Designing an antibody Fv against a Xanthobacter carboxymuconolactone decarboxylase family protein

The starting design is an antibody Fv that lies across a mostly helical face of its target, a carboxymuconolactone decarboxylase family protein from Xanthobacter.

Target: MGKAVSRSDPFNAPIQKMLAEHIWEDVWSRSELSPKLRSIVVIAFLIALDKPEELALHLRAALGNGCSVEELREVMIQAIAYCGAPTALAAIRVSNSVLRSEIVAMREQG

Starting design: VH: QVQLVQSGAEVKKPGSSVKVSCKASGGSSKSALLVFSWVRQAPGQGLEWMGGINANNGKTNYAQKFQGRVTITADESTSTAYMELSSLRSEDTAVYYCARLRFPFYMAVWGQGTTVTVSS VL: DIQMTQSPSSVSTSVGDRVTITCRASQDINMFLAWYQQKPGKAPKLLIYDAKKLESGVPSRFSGSGSGTDFTLTISTLQPEDFATYYCQQDYNFIYTFGGGTKVDIK

This is the structural model for those sequences.
């Protein structure tokens, strides 16, 4: 089950609207922590909670919020120490899938 | 909740420039400018992404077709984004949309469109 | 820039029919594909994001499938309001290219 139940569903639609309009946008618009730092925090949570589908989404979003592929690699390295190797390796597999072109570019630089 | 309202229609001569504005209002208007795009559509044609800006770091990305002719900026104090297209030609006649395209935690939002007509 | 090739360019069909539209990316874009509906004189409306996820308020007769380079939008039972032009769009690399569009017309 990886698909959100959306619209016209009277149970889920109000919940999704509350999340999108009042929780997510309100949190991400706060200026005290930059969107870049918020992306790193969210990625750390998603690694620790073993949420690969959400992690894939936020790895690409993190590039858009100003994270480098090198910084995301460092988050994975830190996760080995604090989440354990199996959890971190699952996150690294997700990274290899959704950051492929950036990882290829790293190898070509050096 | 967030709404994007664009400036009005423009008629321009070939060789001139046009600057279209897009003001975010309502809701969390700052979030509308975080990942922001300009998309155009010539009469009878498909959608064409022109470029975008991330207001957090000021980084812009442009489609290769428009590199060198388009400039996208944002003014956080007024919650307004701008797109300027220079060296206009008749084939630049189109409706120009501003949009926040889908991004994690941000619902997609589109402006109403601005018609730009380039004629001699 | 990543090229998005959409097919067919048009389809003539009837209410109640199943409609399938395909989109091919010039490189692997994982799941980072969106589908839009556009009616004449209106801004595009997002239907599906992340290849398979329905946007809030979109009828369940719309579904998306695929990953990598090949993607499909399906309308299971076409309704009168579904006659429109549909676009795929990749959001993998921050150069957000659109497919050429598929016009769904009444037969």
């Amino acid at each position: 089950m990886g698909k959100a139940v959306s619209r016209s569903d009277p149970f889920n639609a109000p919940i999704q609207k509350m999340l999108a309009e009042h929780i997510w946008e309100d949190v991400w618009s706060r200026s005290e922590l930059s969107p870049k730092l918020r992306s790193i925090v969210v990625i750390a949570f998603l690694i620790a909670l073993d949420k690969p589908e959400e992690l894939a989404l936020h790895l690409r979003a993190a590039l858009g919020n100003g994270c480098s592929v090198e910084e995301l690699r460092e988050v994975m390295i830190q996760a080995i120490a604090y989440c354990g190797a199996p959890t971190a390796l699952a996150a690294i597999r997700v990274s290899n899938s959704v950051l492929r072109s950036e990882i290829v570019a790293m190898r070509e630089q050096g | 909740q967030v709404q994007l309202v664009q400036s009005g229609a423009e008629v321009k001569k070939p060789g001139s420039s046009v600057k279209v504005s897009c003001k975010a209002s309502g809701g969390s208007s700052k979030s509308a400018l975080l990942v922001f795009s300009w998309v155009r559509q010539a009469p009878g044609q498909g959608l064409e992404w022109m470029g975008g800006i991330n207001a957090n770091n000021g980084k812009t990305n442009y489609a290769q077709k428009f590199q060198g002719r388009v400039t996208i900026t944002a003014d956080e104090s007024t919650s307004t984004a701008y797109m300027e297209l220079s060296s206009l030609r008749s084939e630049d006649t189109a409706v120009y949309y501003c949009a926040r395209l889908r991004f994690p935690f941000y619902m997609a939002v589109w402006g109403q469109g601005t018609t730009v007509t380039v004629s001699s | 820039d990543i090229q998005m090739t959409q097919s067919p360019s048009s389809v003539s069909t009837s209410v109640g029919d199943r409609v399938t539209i395909t989109c091919r990316a010039s490189q692997d874009i994982n799941m980072f594909l969106a589908w839009y509906q556009q009616k004449p004189g209106k801004a595009p409306k997002l239907l599906i994001y992340d290849a398979k996820k329905l946007e809030s308020g979109v009828p369940s007769r719309f579904s998306g499938s695929g990953s990598g380079t090949d993607f499909t939008l399906t309308i299971s039972t076409l309704q009168p309001e579904d006659f429109a032009t549909y676009y795929c769009q990749q959001d993998y690399n921050f150069i957000y290219t659109f497919g050429g569009g598929t016009k769904v017309d009444i037969k």

H: and L: mark the binder's heavy and light chains, and unprefixed residues belong to the target. Numbering runs sequentially along each chain rather than by an antibody scheme. All structures and binding changes come from a model's assessment of each variant, not from measurement.

The heavy chain meets an acidic patch, where H:Ser28 hydrogen-bonds to Asp26 and H:Arg100 forms a salt bridge with Glu25. H:Phe103 and H:Pro104 rest on Ala61. In the light chain, L:Phe32 covers Leu57, Arg60 and Val98, L:Tyr92 holds Arg60, and L:Phe94 lies over Leu63 and Gly64. Each step makes swaps in the best design so far, the incumbent.

Step 1. The swaps are H:S28H, H:L33N and L:D91N. H:Ser28, in CDR-H1, bonds to Asp26, while the other two make no lasting contact. How does this variant stack up against the start?

Prediction: Ahead of it, becoming the incumbent. H:His28 lies against Glu25, Asp26 and Ser29, hydrogen-bonding to the latter two, and the H:Ala32 backbone pairs with that of Ser29. H:Asn33 only grazes the target and L:Asn91 stays clear. A larger polar ring plausibly suits this patch, though no swap is isolated.

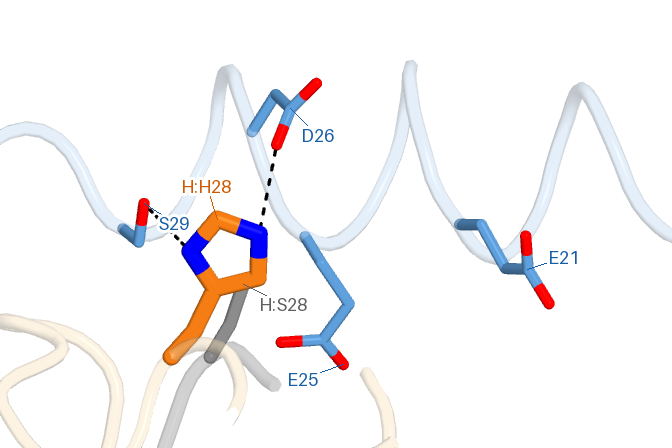
H:S28H beside Glu25, Asp26 and Ser29, with the old side chain gray, the new one orange and target residues blue. These views use one predicted model apiece and draw its polar contacts as dashes; the text goes by what most predictions agree on, which may be fewer bonds.

Step 2. H:H28L replaces that histidine, and L:N93W replaces a CDR-L3 residue that brushes Arg60. If the incumbent acquires both, which way does binding move?

Prediction: Sharply downward, most likely. The model cannot place the variant reliably. Leucine's inability to make side-chain hydrogen bonds may matter, as may tryptophan's bulk.

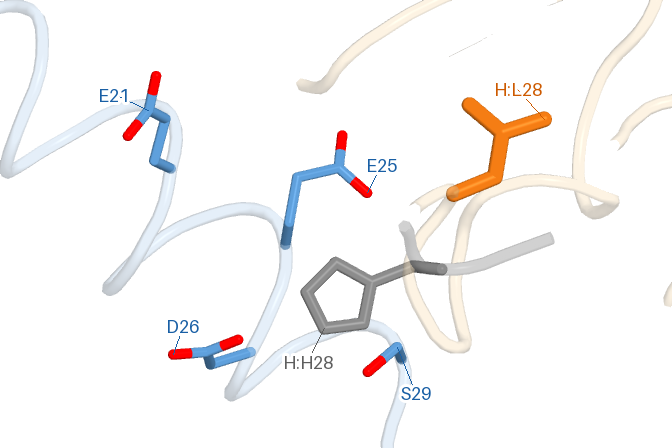
H:H28L laid onto the earlier pose, near Glu25, Asp26 and Ser29.

Step 3. H:S31D changes a residue resting on Ser29, and L:Y92T changes one that holds Arg60 and bonds to Ser101. Keep, cut, or indifferent?

Prediction: Cut; expected binding is far worse, and no dependable pose emerges. Possible causes are added negative charge near the acidic patch and loss of the ring against Arg60.

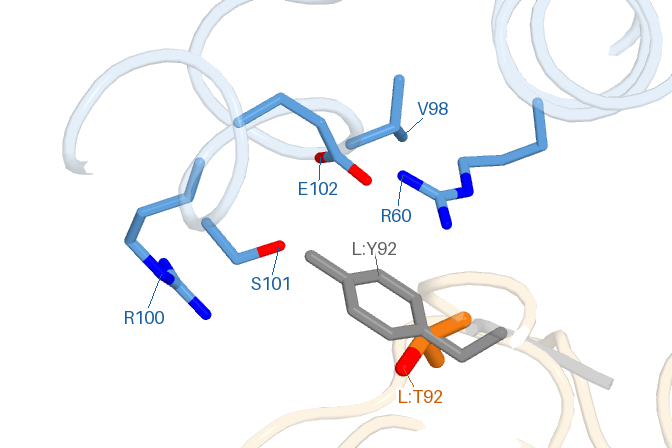
L:Y92T with Arg60, Val98 and Ser101.

Step 4. H:Phe103, in CDR-H3, touches Trp24, Trp28, His58 and Ala61, and L:Phe94 covers Leu63 and Gly64. Would H:F103I with L:F94L improve on the incumbent?

Prediction: No, a setback. H:Ile103 retains only Trp28, and L:Leu94 scarcely reaches its partners. Looser packing at L:94 or isoleucine's branched shape could be responsible.

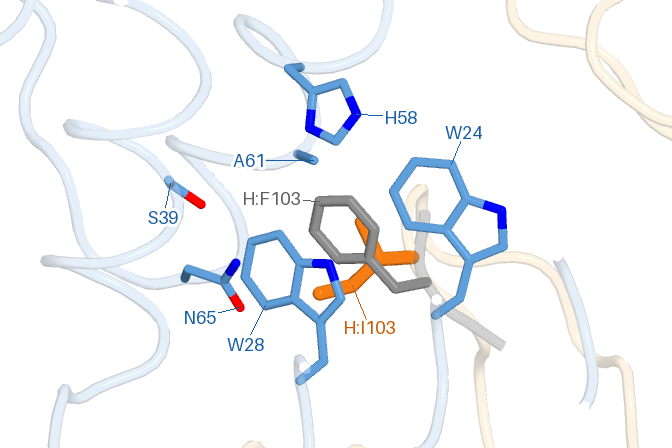
H:F103I among Trp24, Trp28, His58 and Ala61.

Step 5. H:F103N and L:F94W replace the same two phenylalanines. Is it correct to say this variant outperforms the incumbent?

Prediction: No; it underperforms badly, with no trustworthy pose. Asparagine may be too polar beside Trp28, or tryptophan too large over Gly64.

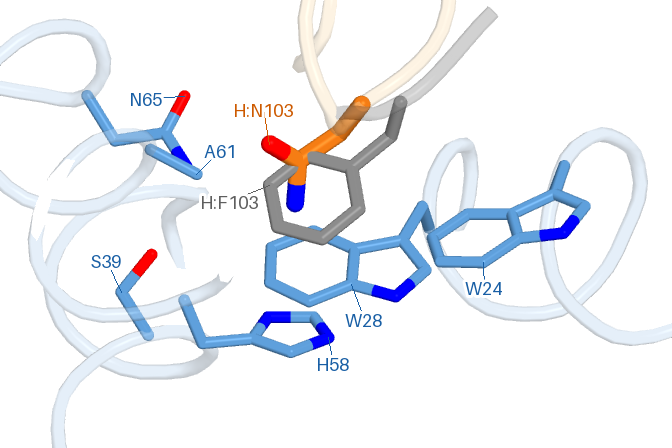
H:F103N among Trp24, Trp28, His58 and Ala61.

Step 6. L:N30H alters a CDR-L1 residue that only skims Ser97 and Val98. How does it compare with the incumbent?

Prediction: Ahead, and the swap is carried forward. L:His30 hydrogen-bonds to the side chain and backbone of Ser97 and leans on Val98, while L:Tyr92 trades Ser101 for the Val98 backbone. This lone swap earns the credit, probably because histidine spans a gap that asparagine leaves.

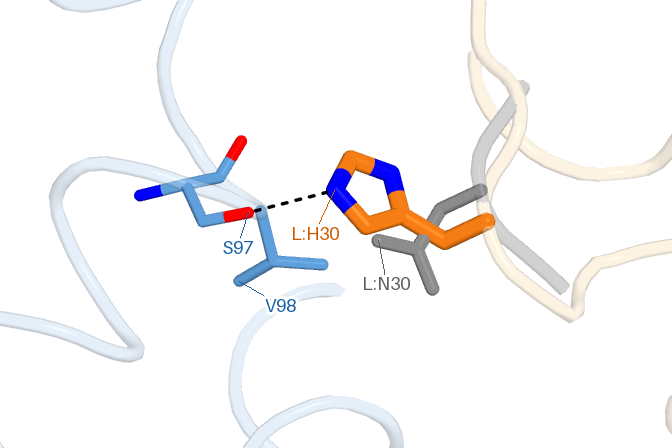
L:N30H beside Ser97 and Val98.

Step 7. H:His28 bonds to Asp26 and Ser29, L:Ser56 in CDR-L2 grazes Lys17, and L:Phe94 covers Leu63 and Gly64. Where does binding go with H:H28D, L:S56N and L:F94Y?

Prediction: Steeply downward, most likely. H:Asp28 keeps only the Ser29 bond, and the bridge from H:Arg100 to Glu25 disappears. The light-chain contacts change little, which suggests repulsion of the aspartate by Glu25 and Asp26.

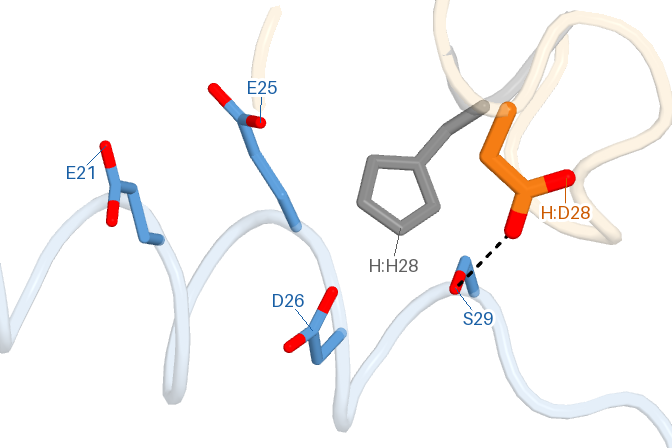
H:H28D facing Glu25, Asp26 and Ser29.

Step 8. L:Y92F removes the hydroxyl from a tyrosine that holds Arg60 and bonds to the Val98 backbone. Keep, cut, or indifferent?

Prediction: Indifferent; modelled binding is flat, so tyrosine stays. L:Phe92 preserves the packing and backbone bond to Arg60, and the lost Val98 bond appears dispensable.

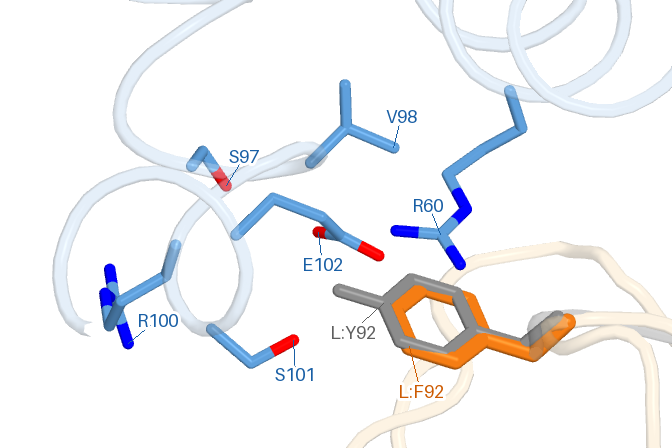
L:Y92F with Arg60, Val98 and Ser101.

Step 9. H:H28R replaces the histidine on the acidic patch, and H:P104M replaces a CDR-H3 proline now resting on Leu57. Would this pair be an improvement?

Prediction: No, a lateral change, and it is not adopted. H:Arg28 forms a salt bridge with Asp26 and H:Met104 reaches Ala61 and Gly64. However, H:Ser31 and H:Ala32 release the target, so gains and losses may cancel.

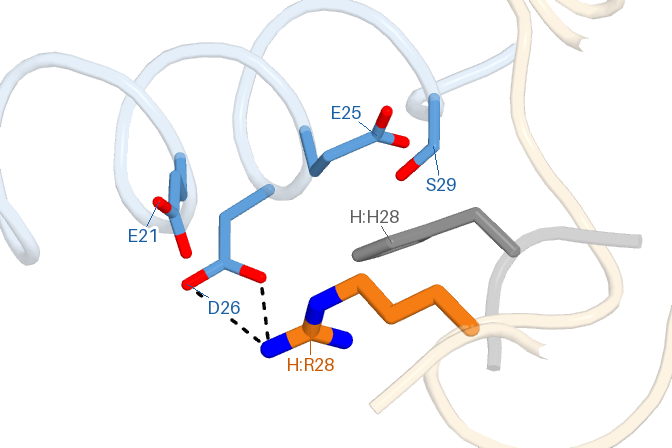
H:H28R facing Glu25, Asp26 and Ser29.

Step 10. H:Phe103 sits against Trp28, His58 and Ala61, and L:Asn93 brushes Arg60. Does H:F103L with L:N93S outperform the incumbent?

Prediction: It does, and both swaps are carried forward. H:Leu103 touches only Trp28 and L:Ser93 has no stable partner, so the contacts do not explain the gain.

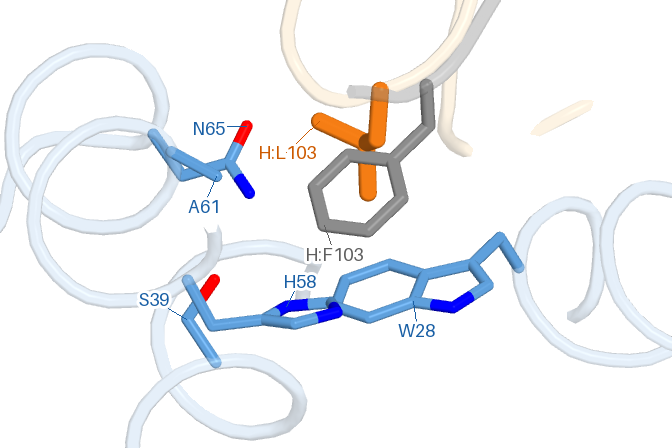
H:F103L near Trp28, His58 and Ala61.

Step 11. H:Asn33 skims Trp28, H:Arg100 pairs with Glu25, and H:Pro104 rests on Leu57. How does a variant with H:N33M, H:R100Y and H:P104V stack up?

Prediction: Roughly level, leaving the incumbent in place. The pose shifts, with H:Met33 on Trp28 and Pro35 and H:Val104 on Ala61 and Gly64. New hydrophobic packing perhaps offsets the loss of the salt bridge and the H:Ala32 contacts.

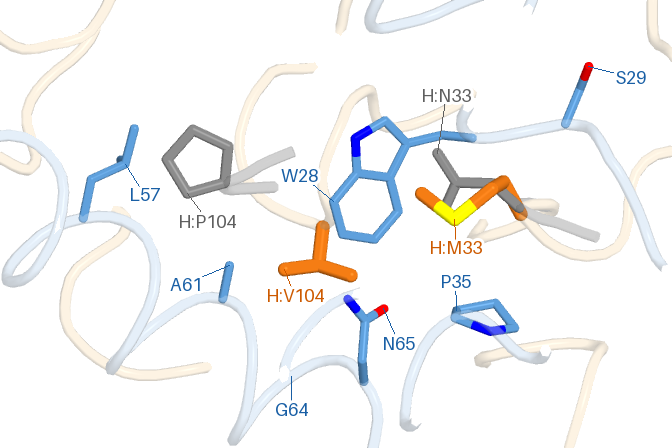
H:N33M and H:P104V with Trp28, Pro35, Leu57, Ala61 and Gly64.

Step 12. H:Leu103 touches Trp28, and L:Asp50, in CDR-L2, touches Leu57. If the incumbent acquires H:L103F and L:D50Y, which way does binding move?

Prediction: Upward, most likely, and this becomes the incumbent. The restored H:Phe103 meets Trp28, His58, Ala61 and Asn65. L:Tyr50 lies along Glu53 and Leu57 and hydrogen-bonds to their backbone. A neutral ring probably suits this partly acidic surface better than aspartate does, although either swap may contribute.

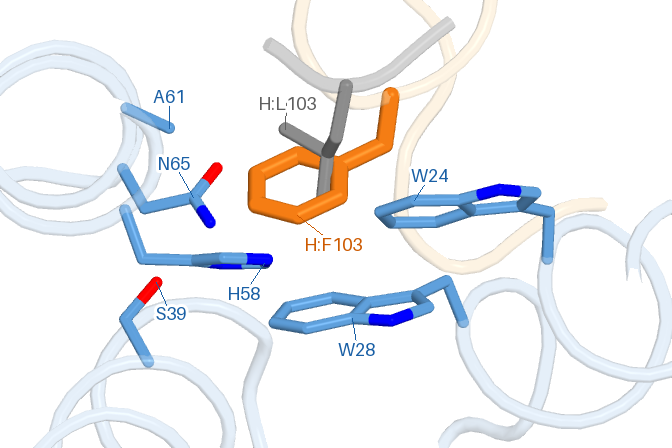
H:L103F among Trp28, His58, Ala61 and Asn65.

Step 13. H:Phe105 covers Ala61 and Gly64, L:Phe32 covers Leu57, Arg60 and Val98, and L:Tyr92 holds Arg60. What is the call on H:F105Y, L:F32Y and L:Y92N: keep, cut, or indifferent?

Prediction: Cut; computed binding worsens greatly. The new residues hydrogen-bond to Asn65, the Ala56 backbone and Arg60 respectively. But H:Tyr105 leaves Ala61, L:Tyr32 leaves Leu57, and L:His30 loses its bond to the Ser97 side chain. The added polar bonds seem a poor exchange for nonpolar fit.

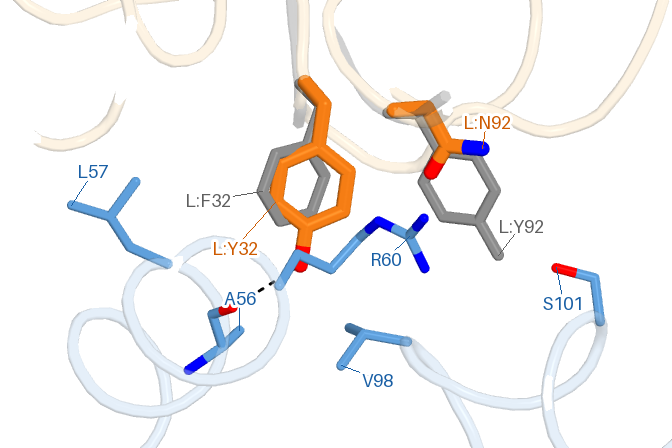
L:F32Y and L:Y92N with Ala56, Leu57, Arg60 and Val98.

Step 14. L:Tyr50 engages Glu53 and Leu57, while H:Met107 and L:Ser93 have no regular target partners. Would H:M107I, L:Y50D and L:S93T improve the design?

Prediction: No, a setback. L:Asp50 keeps only its packing against Leu57, L:Thr93 grazes Arg60 and H:Ile107 stays clear. Losing the tyrosine is the likeliest cause, though H:Ala32 and H:Pro104 also lose contacts.

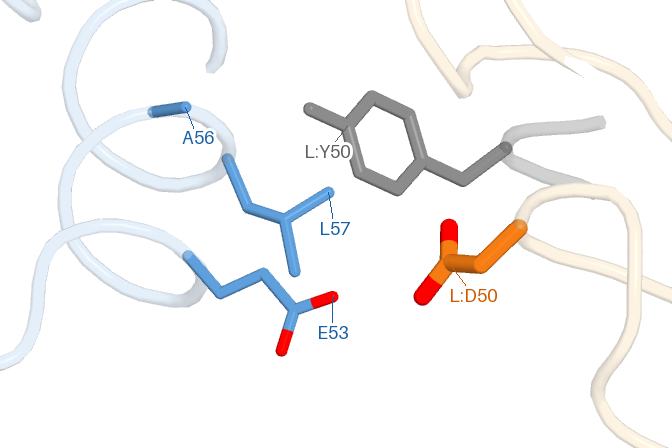
L:Y50D beside Glu53, Ala56 and Leu57.

Step 15. L:Y50R replaces the tyrosine on Glu53 and Leu57, and L:Y92H replaces the one on Arg60 and Val98. Is it fair to say this variant outperforms the incumbent?

Prediction: No; it underperforms. L:His92 retains Arg60 and L:Arg50 pairs with Glu54, but the pose shifts and the salt bridges from L:Lys52 to Glu53 and L:Lys53 to Glu54 break. Arginine may compete for acids that the lysines already serve.

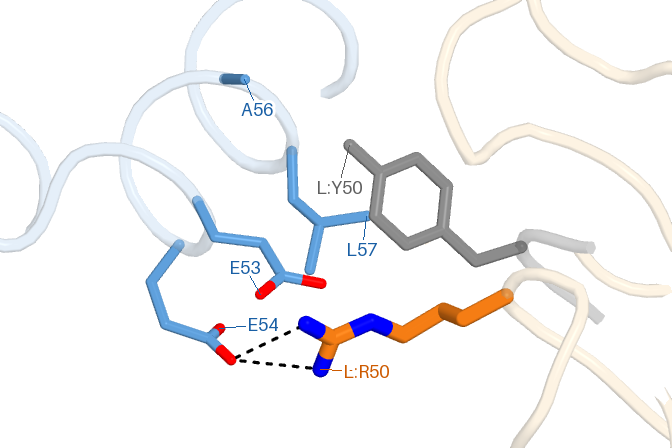
L:Y50R beside Glu53, Glu54 and Leu57.

Step 16. H:F105L removes the CDR-H3 ring over Ala61 and Gly64, and L:Y50I removes the ring along Glu53 and Leu57. How does the pair compare with the incumbent?

Prediction: Far behind. In a shifted pose, H:Leu105 touches Leu57 and Ala61, while L:Ile50 touches only Leu57 and makes no hydrogen bonds. One or both rings may help seat the binder on this helix.

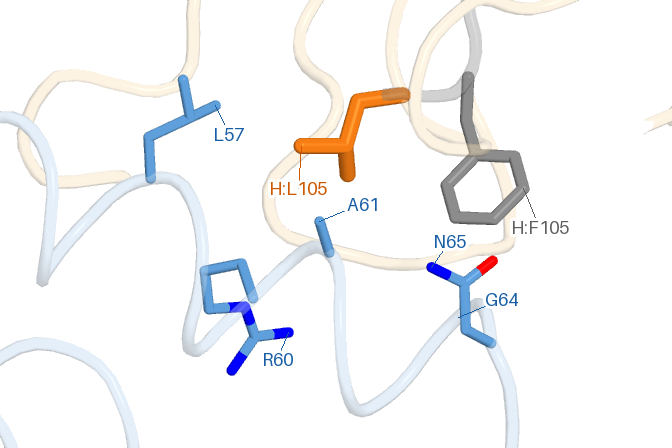
H:F105L near Leu57, Ala61 and Gly64.

Step 17. L:Y92F is now made in the present incumbent, where the tyrosine still holds Arg60 and the Val98 backbone. Keep, cut, or indifferent?

Prediction: Indifferent; expected binding is about the same, and tyrosine remains. Phenylalanine again keeps the Arg60 contacts, suggesting that the hydroxyl adds little.

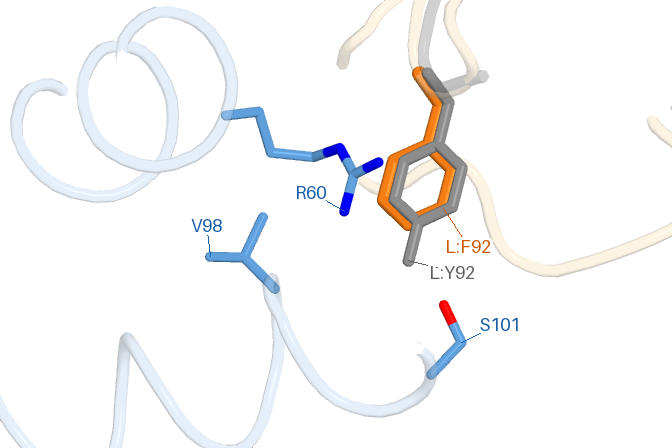
L:Y92F beside Arg60, Val98 and Ser101.

Step 18. H:Arg102 in CDR-H3 lies against Glu25, and L:Lys53 in CDR-L2 pairs with Glu54. Does H:R102M with L:K53N outperform the incumbent?

Prediction: No; it underperforms. H:Met102 moves to Trp24, L:Asn53 merely brushes Ser6, and H:Arg100 loses its bridge to Glu25. Removing positive charge opposite the acidic patches is the probable cost.

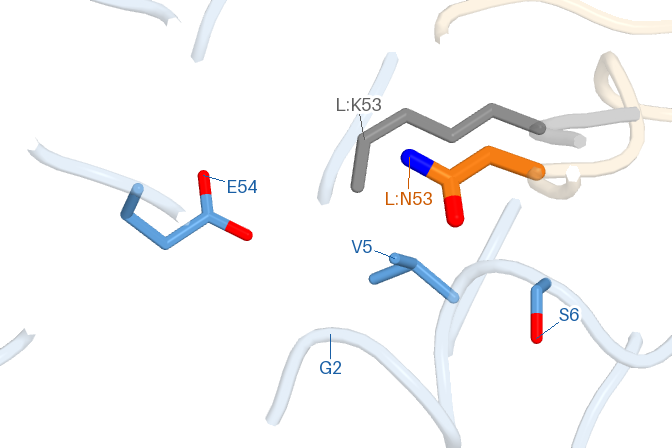
L:K53N with Ser6 and Glu54.

The best design is the one from step 12, predicted to bind far better than the start. It carries H:S28H, H:L33N, L:N30H, L:D50Y, L:D91N and L:N93S, with H:103 back at phenylalanine.

Final design: VH: QVQLVQSGAEVKKPGSSVKVSCKASGGHSKSANLVFSWVRQAPGQGLEWMGGINANNGKTNYAQKFQGRVTITADESTSTAYMELSSLRSEDTAVYYCARLRFPFYMAVWGQGTTVTVSS VL: DIQMTQSPSSVSTSVGDRVTITCRASQDIHMFLAWYQQKPGKAPKLLIYYAKKLESGVPSRFSGSGSGTDFTLTISTLQPEDFATYYCQQNYSFIYTFGGGTKVDIK

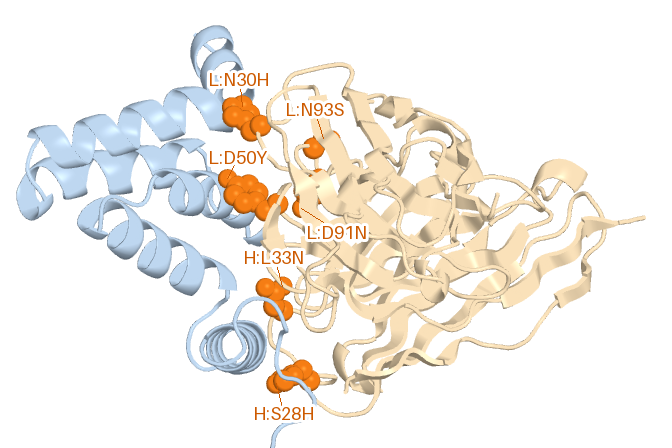
The final complex, with the target pale blue, the binder pale orange and side chains that differ from the start as orange spheres.

The predictions favor an aromatic center over the target's Leu57 to Gly64 stretch, with phenylalanine at H:105, L:32 and L:94 and tyrosine at L:50. Either tyrosine or phenylalanine serves at L:92 against Arg60, and either phenylalanine or leucine at H:103 against Trp28. At the edges they favor hydrogen-bonding histidines, at L:30 for Ser97 and at H:28 for Asp26. They also favor positive side chains facing the acids: H:Arg100 and H:Arg102 at Glu25, and L:Lys52 and L:Lys53 at Glu53 and Glu54.

They disfavor aspartate near the acidic patches, replacing L:Tyr50, and trading central packing for extra polar bonds. Only L:N30H and L:Y92F are tried alone, so the other preferences are inferred from grouped swaps and modelled contacts.